Side-chain changes in a minibinder against cold shock-like protein CspB

Our target is CspB from Gammaproteobacteria, a member of the cold shock family of nucleic acid-binding proteins. The site is a sheet of strands rich in aromatic side chains, bordered by loops carrying lysines and acidic residues.

Target sequence: METGTVKWFNNAKGFGFICPEGGGEDIFAHYSTIQMDGYRTLKAGQMVNFDVHQGPKGNHASLIVPLGLDVVLQEAIPQEHAALA

Starting binder, 92 residues: SYNLLLNENGEFTPLAQRILRFIARKYPKYGHVARKILLRAAKAGGTAAALAAAAEEVIEEELKENPGLSKEILEDVKYDIIELFYKLFSSQ

Computed backbone of the complex, before any changes:
């Protein structure tokens, strides 16, 4: 439903935040809602489609779908930290 | 009551107190950082996004004021706070 860019995602903790394209508050993203095969993770700068749900902890994303023809990164990213150094 | 971090009397909720105790035990020199983060986040709405934003601001301030603090540990405090906030109320 909405489009945004992953602000950061901590692989070890399995969560991060999406910056929505239309602006507004960053949106919490948990790995369990990522629609991909294999290890479910996101990378800073990754474009995604998602639905937004409001709750007592704030807005959170569901049905997160990575976008783009080369969106699936097969290169190893640092799995222990949020930043790609 | 008022939000998940502060009640209507301006006091830390039981959730917030559990987070603060956990951080102070795990990171002995960083308890004051956790308090600053939670208070600022509570004033900004007390959401997970407010916690993340408050943490980023407080970390930047603390590094300037207390250059002996570790940026890596400050980042770990941020992540643990957000994780605990999410997990402690995930059942509802």
């Amino acid at each position: 439903m909405e489009t945004g860019t992953v602000k950061w995602f901590n692989n070890a903790k399995g969560f991060g935040f999406i910056c929505p394209e239309g602006g507004g508050e960053d949106i919490f993203a948990h790995y369990s809602t990522i629609q991909m095969d294999g290890y479910r993770t996101l990378k800073a700068g990754q474009m995604v489609n998602f639905d937004v749900h409001q709750g007592p902890k704030g807005n959170h994303a569901s049905l997160i779908v990575p976008l783009g023809l080369d969106v699936v990164l097969q290169e190893a990213i640092p799995q222990e930290h949020a930043a790609l150094a | 009551s008022y939000n998940l971090l502060l009640n209507e009397n301006g006091e830390f909720t039981p959730l917030a107190q559990r987070i603060l105790r956990f951080i102070a035990r795990k990171y002995p020199k960083y308890g004051h950082v956790a308090r600053k983060i939670l208070l600022r986040a509570a004033k900004a709405g007390g959401t997970a996004a407010a916690l993340a934003a408050a943490a980023e601001e407080v970390i930047e301030e603390e590094l300037k004021e207390n250059p002996g603090l570790s940026k890596e540990i400050l980042e770990d405090v941020k992540y643990d706070i957000i994780e605990l906030f999410y997990k402690l109320f995930s059942s509802q």

All the structures here are computed, and every verdict on binding comes from a prediction, not a measurement. We compare each mutant with the incumbent, the best design so far. Mutations are always in the binder, and the partners they touch belong to the target.

1. We begin with Thr47Lys + Glu83Phe + Tyr86Val. Loop residue Thr47 hydrogen-bonds to the target's Glu25. On helix 4, Glu83 forms a salt bridge with Lys13, while Tyr86 lies against Phe28 and His30 and makes a backbone hydrogen bond with Lys57. The predicted effect is strongly negative. All those polar links disappear, and the short valine reaches only Phe28. Any of these losses could contribute.

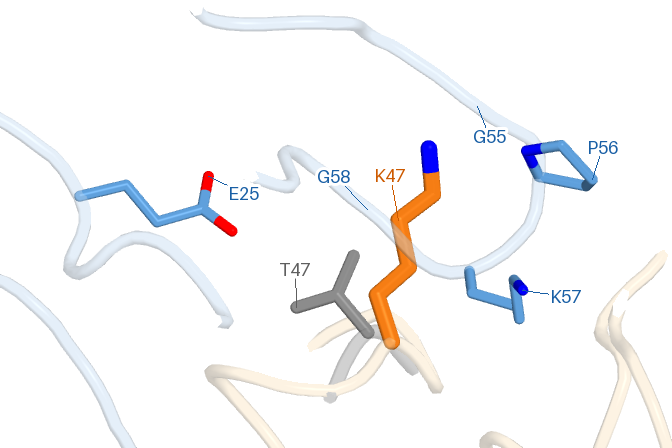
Thr47Lys near target Glu25, Lys57 and Gly58, with the old side chain gray, the new one orange and target residues blue. Throughout, dashed lines are the polar contacts of just the one model drawn; the description keeps to bonds found in a majority of the models.

2. Ser90Ala changes a helix 4 residue that only grazes the target's Lys57. It is predicted to be neutral, so we keep the starting design. Alanine grazes the same lysine, suggesting that the hydroxyl adds little.

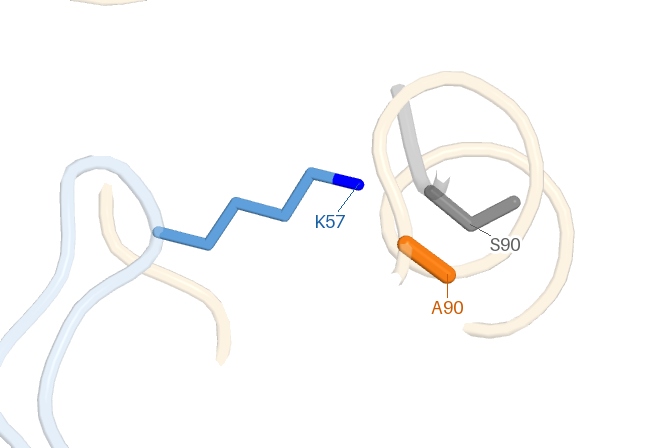
Ser90Ala beside target Lys57.

3. In Ala50Lys + Phe85Met, the helix 3 alanine brushes Glu25 and the helix 4 phenylalanine rests on Lys57. The pair is predicted to be deleterious. Lys50 gains a salt bridge with Glu25 and Met85 still meets Lys57, but binder Ile82 and Glu83 lose their packing on Trp8 and Lys13, respectively. That may outweigh the new charge pair.

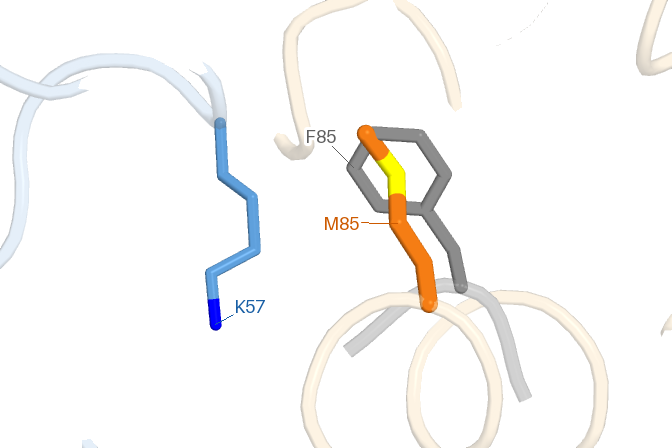
Phe85Met beside target Lys57.

4. Now take Ala48Pro, on helix 3. The alanine touches the target's Phe17, and its backbone hydrogen-bonds to that of Lys57. This mutation is predicted to destabilize the complex greatly. Proline reaches Phe17 and Phe28, but the backbone bond is gone, probably because proline has no amide hydrogen to donate. Binder Leu4 and Thr47 also lose packing against that target loop.

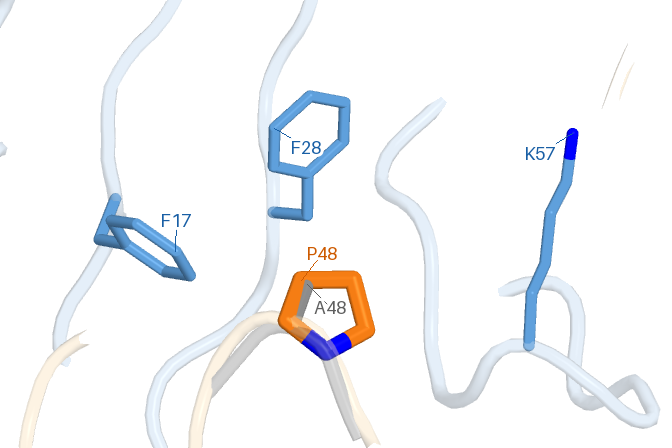
Ala48Pro with target Phe17, Phe28 and Lys57.

5. Ala48Leu replaces the same alanine, with its Phe17 contact and backbone bond. The predicted effect is positive, and this becomes the incumbent. Leucine preserves the bond while spreading across Phe17, Phe28, Lys57 and His60. It seems to fill a largely aromatic hollow that a methyl group leaves open.

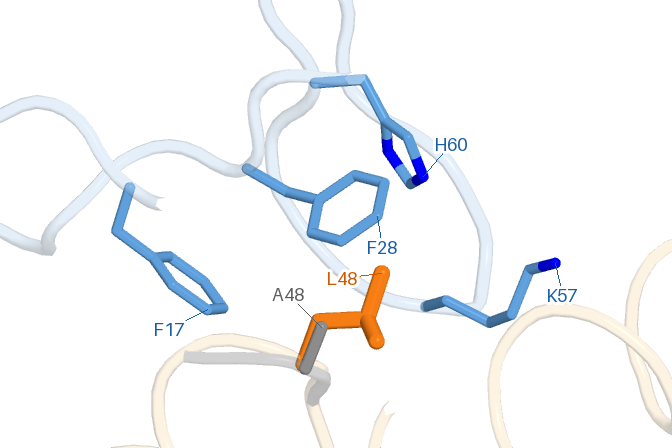
Ala48Leu with target Phe17, Phe28, Lys57 and His60.

6. Next comes Leu4Phe + Glu56Pro + Phe85Tyr. Loop residue Leu4 sits against the target's Pro56 and Lys57, Glu56 on helix 3 skims Lys7 and Trp8, and Phe85 rests on Lys57. Together they are predicted to be deleterious. Tyr85 holds its contact, but Phe4 loses Lys57, the new proline has no lasting partner, and binder Leu48 loses His60. Proline may disturb the helix, though we cannot separate its effect.

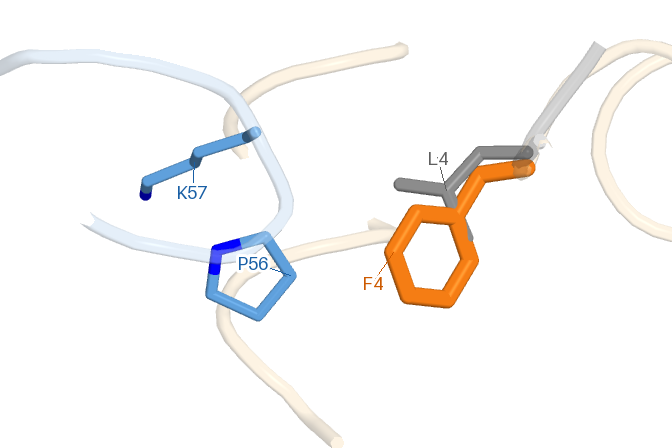
Leu4Phe with target Pro56 and Lys57.

7. Ala49Asn + Ala50His + Tyr86Leu alters two helix 3 alanines beside Glu25, along with the tyrosine that meets Phe28, His30 and Lys57. The prediction is a less stable complex. Asn49 and His50 both hydrogen-bond to Glu25, while binder Thr47 stops doing so. Leu86 touches Phe15, Phe28 and Lys57 but gives up His30 and the backbone bond. The new polar links apparently fail to cover the losses.

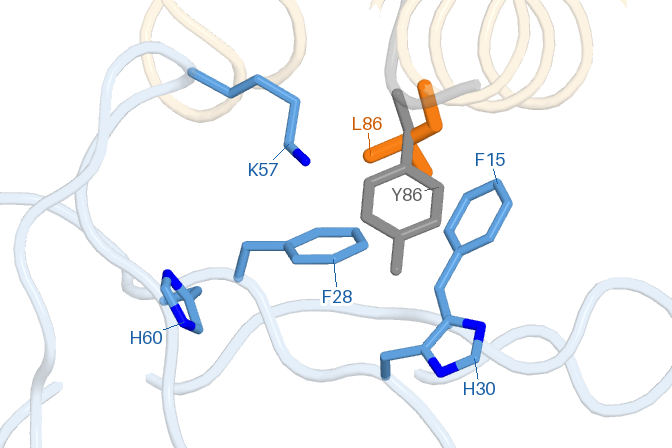
Tyr86Leu with target Phe15, Phe28, His30 and Lys57.

8. Tyr79Glu replaces a helix 4 ring lying against the target's Trp8, Asn10 and Lys13. Its predicted effect is negative. Glutamate hydrogen-bonds to Asn10 and still touches Lys13, but no longer covers Trp8. Nonpolar contact with that tryptophan is probably worth more than the added bond.

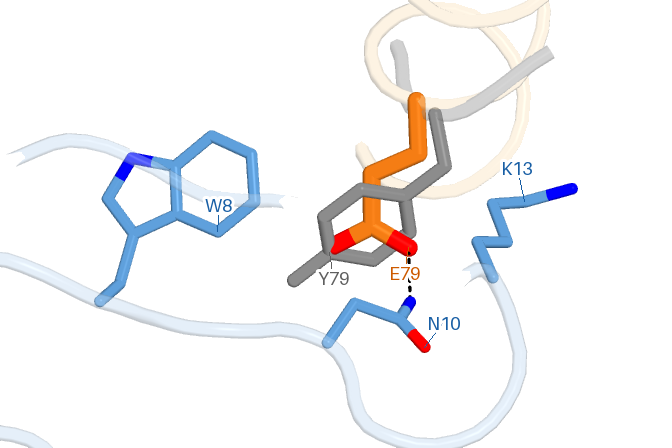
Tyr79Glu with target Trp8, Asn10 and Lys13.

9. Tyr79Leu + Lys87Tyr changes that same neighbor of Trp8, plus a helix 4 lysine with no consistent partner. The pair is predicted to stabilize the complex, and we carry both mutations forward. Leu79 retains the old contacts and adds Phe15, while Tyr87 hydrogen-bonds to His30. The gain could come from broader hydrophobic packing, the new bond, or both.

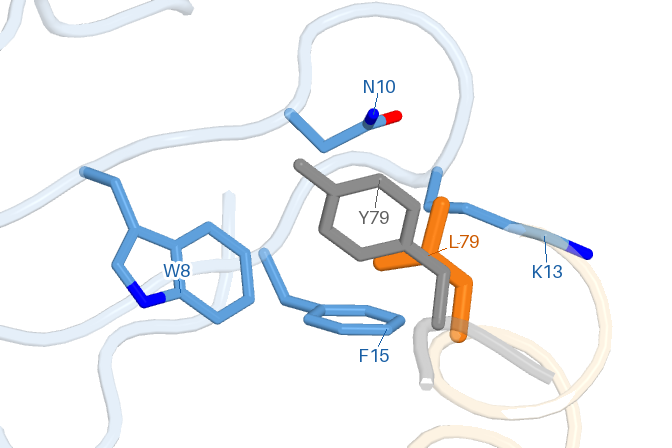
Tyr79Leu with target Trp8, Asn10, Lys13 and Phe15.

10. With Leu79Gln + Tyr87Thr, we revisit the leucine spanning Trp8 and Phe15 and the tyrosine bonded to His30. This mutant is predicted to be deleterious. Gln79 bonds to Asn10 but loses Phe15, and Thr87 loses His30, merely brushing Lys57. Both recently added contacts vanish, which plausibly explains the decline without telling us which matters more.

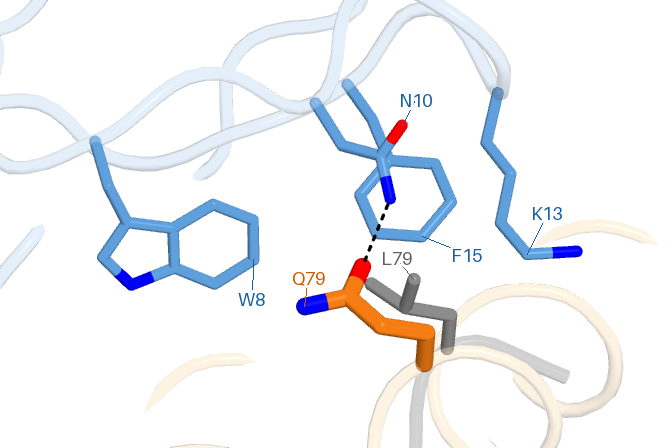
Leu79Gln with target Trp8, Asn10, Lys13 and Phe15.

11. What about Leu79Ile, where leucine touches Trp8, Asn10, Lys13 and Phe15? The prediction is essentially unchanged, and the incumbent stays. Isoleucine reaches the same partners, so hydrophobic character seems more important here than where the side chain branches.

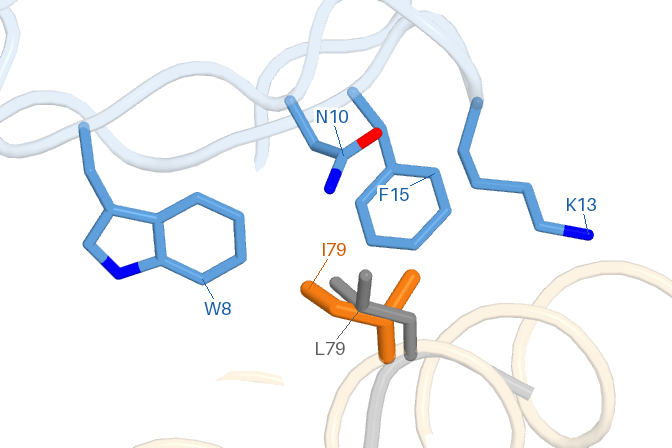
Leu79Ile with target Trp8, Asn10, Lys13 and Phe15.

12. Leu4Glu + Phe89Leu changes two residues resting on the target's Lys57. Leu4 also touches Pro56, and Phe89, on helix 4, makes a backbone hydrogen bond with the lysine. The predicted effect is neutral, so neither mutation is kept. Glu4 retains only Lys57, Leu89 has no persistent contact, and binder Tyr86 loses its backbone bond. The contacts do not explain why this costs so little.

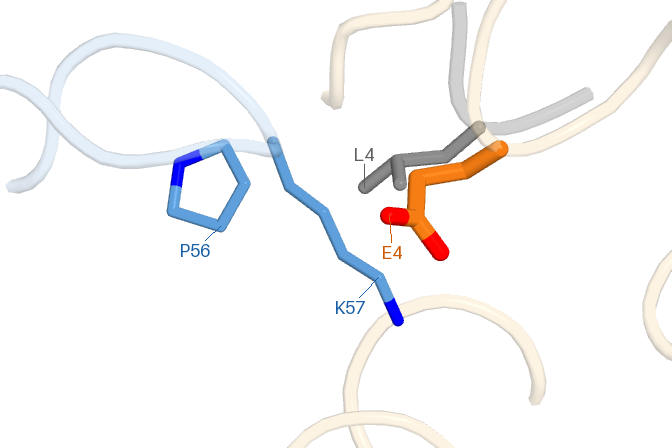
Leu4Glu with target Pro56 and Lys57.

13. Consider Leu48Gln + Ala49Val + Glu83Thr. Leu48 occupies the aromatic hollow, Ala49 meets Glu25 and Asp26, and Glu83 pairs with Lys13 and lies on Phe15. The combination is predicted to be strongly deleterious. Gln48 keeps the backbone bond but stops packing against Lys57 and His60, Val49 adds Phe17, and Thr83 scarcely reaches its partners. Weakening two patches at once may account for the large drop.

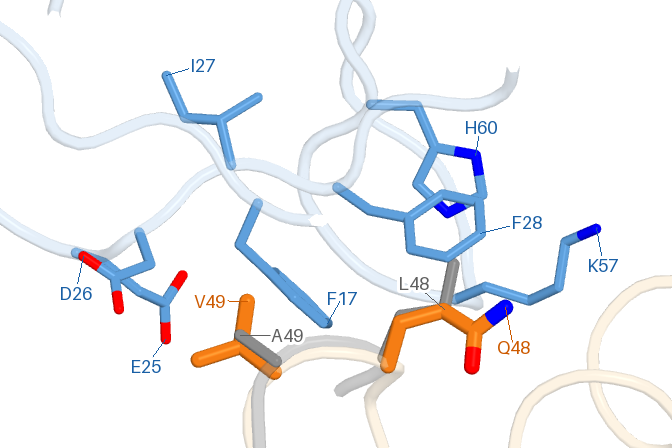
Leu48Gln + Ala49Val with target Phe17, Glu25, Asp26, Phe28, Lys57 and His60.

14. Glu83Arg changes only the glutamate paired with the target's Lys13. It is predicted to destabilize the complex. Arginine lies against target Phe15 and Leu84, but brings a positive charge close to the lysine. Trading attraction for repulsion is the likely cause.

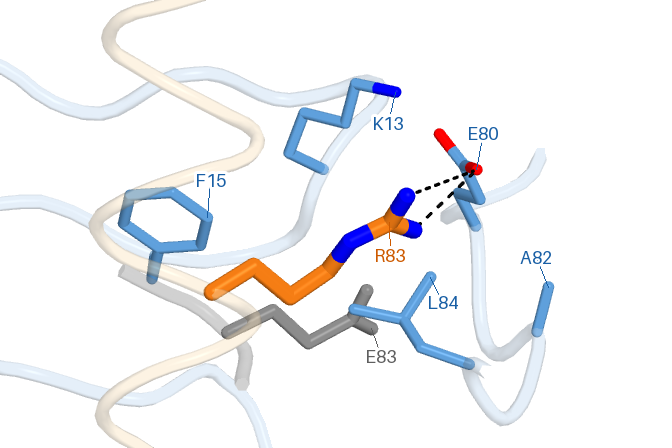
Glu83Arg with target Lys13, Phe15 and Leu84.

15. In Ala53Arg + Glu60Ala + Phe89Asp, the two helix 3 residues have no regular target contact, while Phe89 touches and bonds to Lys57. This mutant is predicted to be beneficial and becomes the incumbent. None of the new residues holds a steady contact, so the contacts leave the gain unexplained, and no single mutation can take the credit.

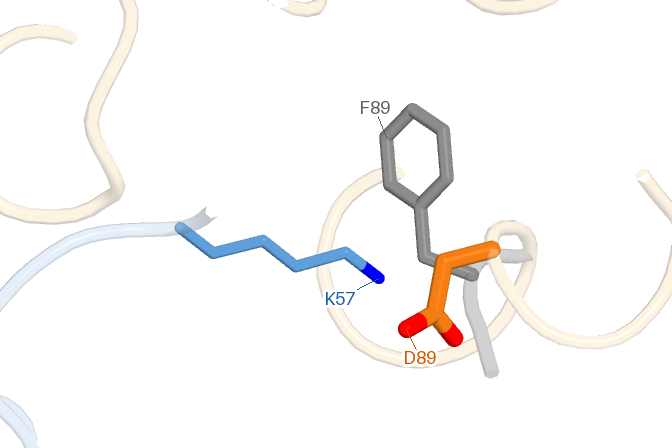
Phe89Asp near target Lys57, with the old binder laid onto the new pose.

16. Leu48Tyr + Leu88Tyr replaces the leucine in the aromatic hollow and a helix 4 leucine that skims Lys57. The pair is predicted to be neutral, leaving the incumbent in place. Tyr48 keeps its backbone bond and all partners but His60, and Tyr88 adds a backbone hydrogen bond with Lys57. The bond to target His30 passes from binder Tyr87 to Tyr86. These exchanges may roughly cancel.

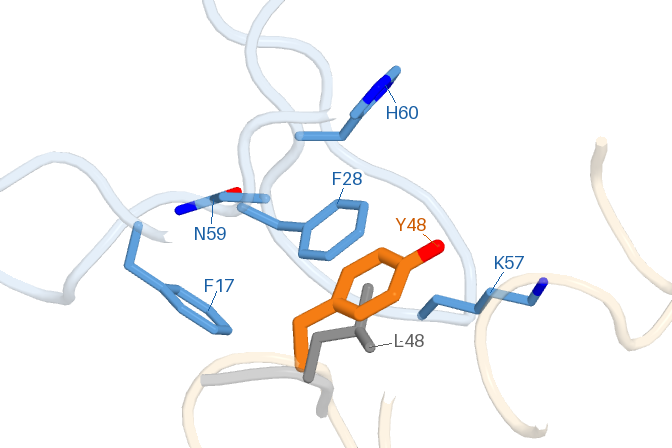
Leu48Tyr with target Phe17, Phe28, Lys57 and His60.

The best design overall is mutant 15, carrying Ala48Leu + Ala53Arg + Glu60Ala + Tyr79Leu + Lys87Tyr + Phe89Asp. Its predicted binding is far better than that of the starting design, and its interface is modelled with confidence.

Final sequence: SYNLLLNENGEFTPLAQRILRFIARKYPKYGHVARKILLRAAKAGGTLAALARAAEEVIAEELKENPGLSKEILEDVKLDIIELFYYLDSSQ

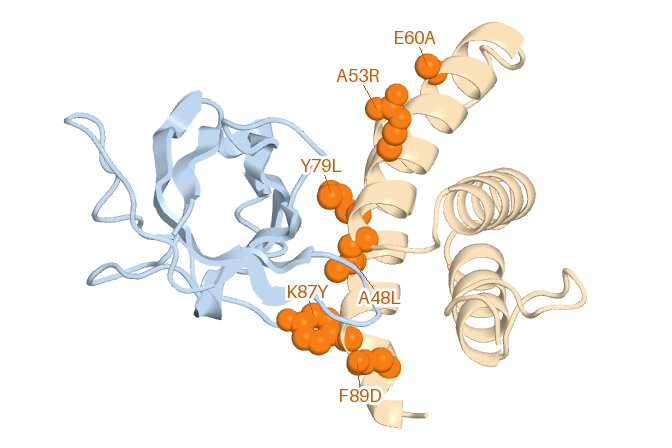
The whole final complex, with the target pale blue, the binder pale orange and side chains that differ from the start as orange spheres.

So what does CspB want from a binder? The predictions favor hydrophobic cover for its aromatic face, supplied by helices 3 and 4. The clearest case is leucine at binder position 48, which reaches target Phe17, Phe28 and His60 while its backbone bonds to Lys57. At position 79, leucine or isoleucine spans target Trp8 and Phe15, alongside binder Ile82.

Around that core, the favored designs keep glutamate at 83 opposite target Lys13, tyrosine at 86 over Phe28 and His30, and tyrosine at 87 within bonding reach of His30, although both tyrosines are tested only in combinations. Positions 89 and 90 appear more forgiving. The predictions argue against proline at 48, glutamate at 79 and a positive charge at 83, and more generally against buying a polar contact at the cost of packing on the target's aromatic rings.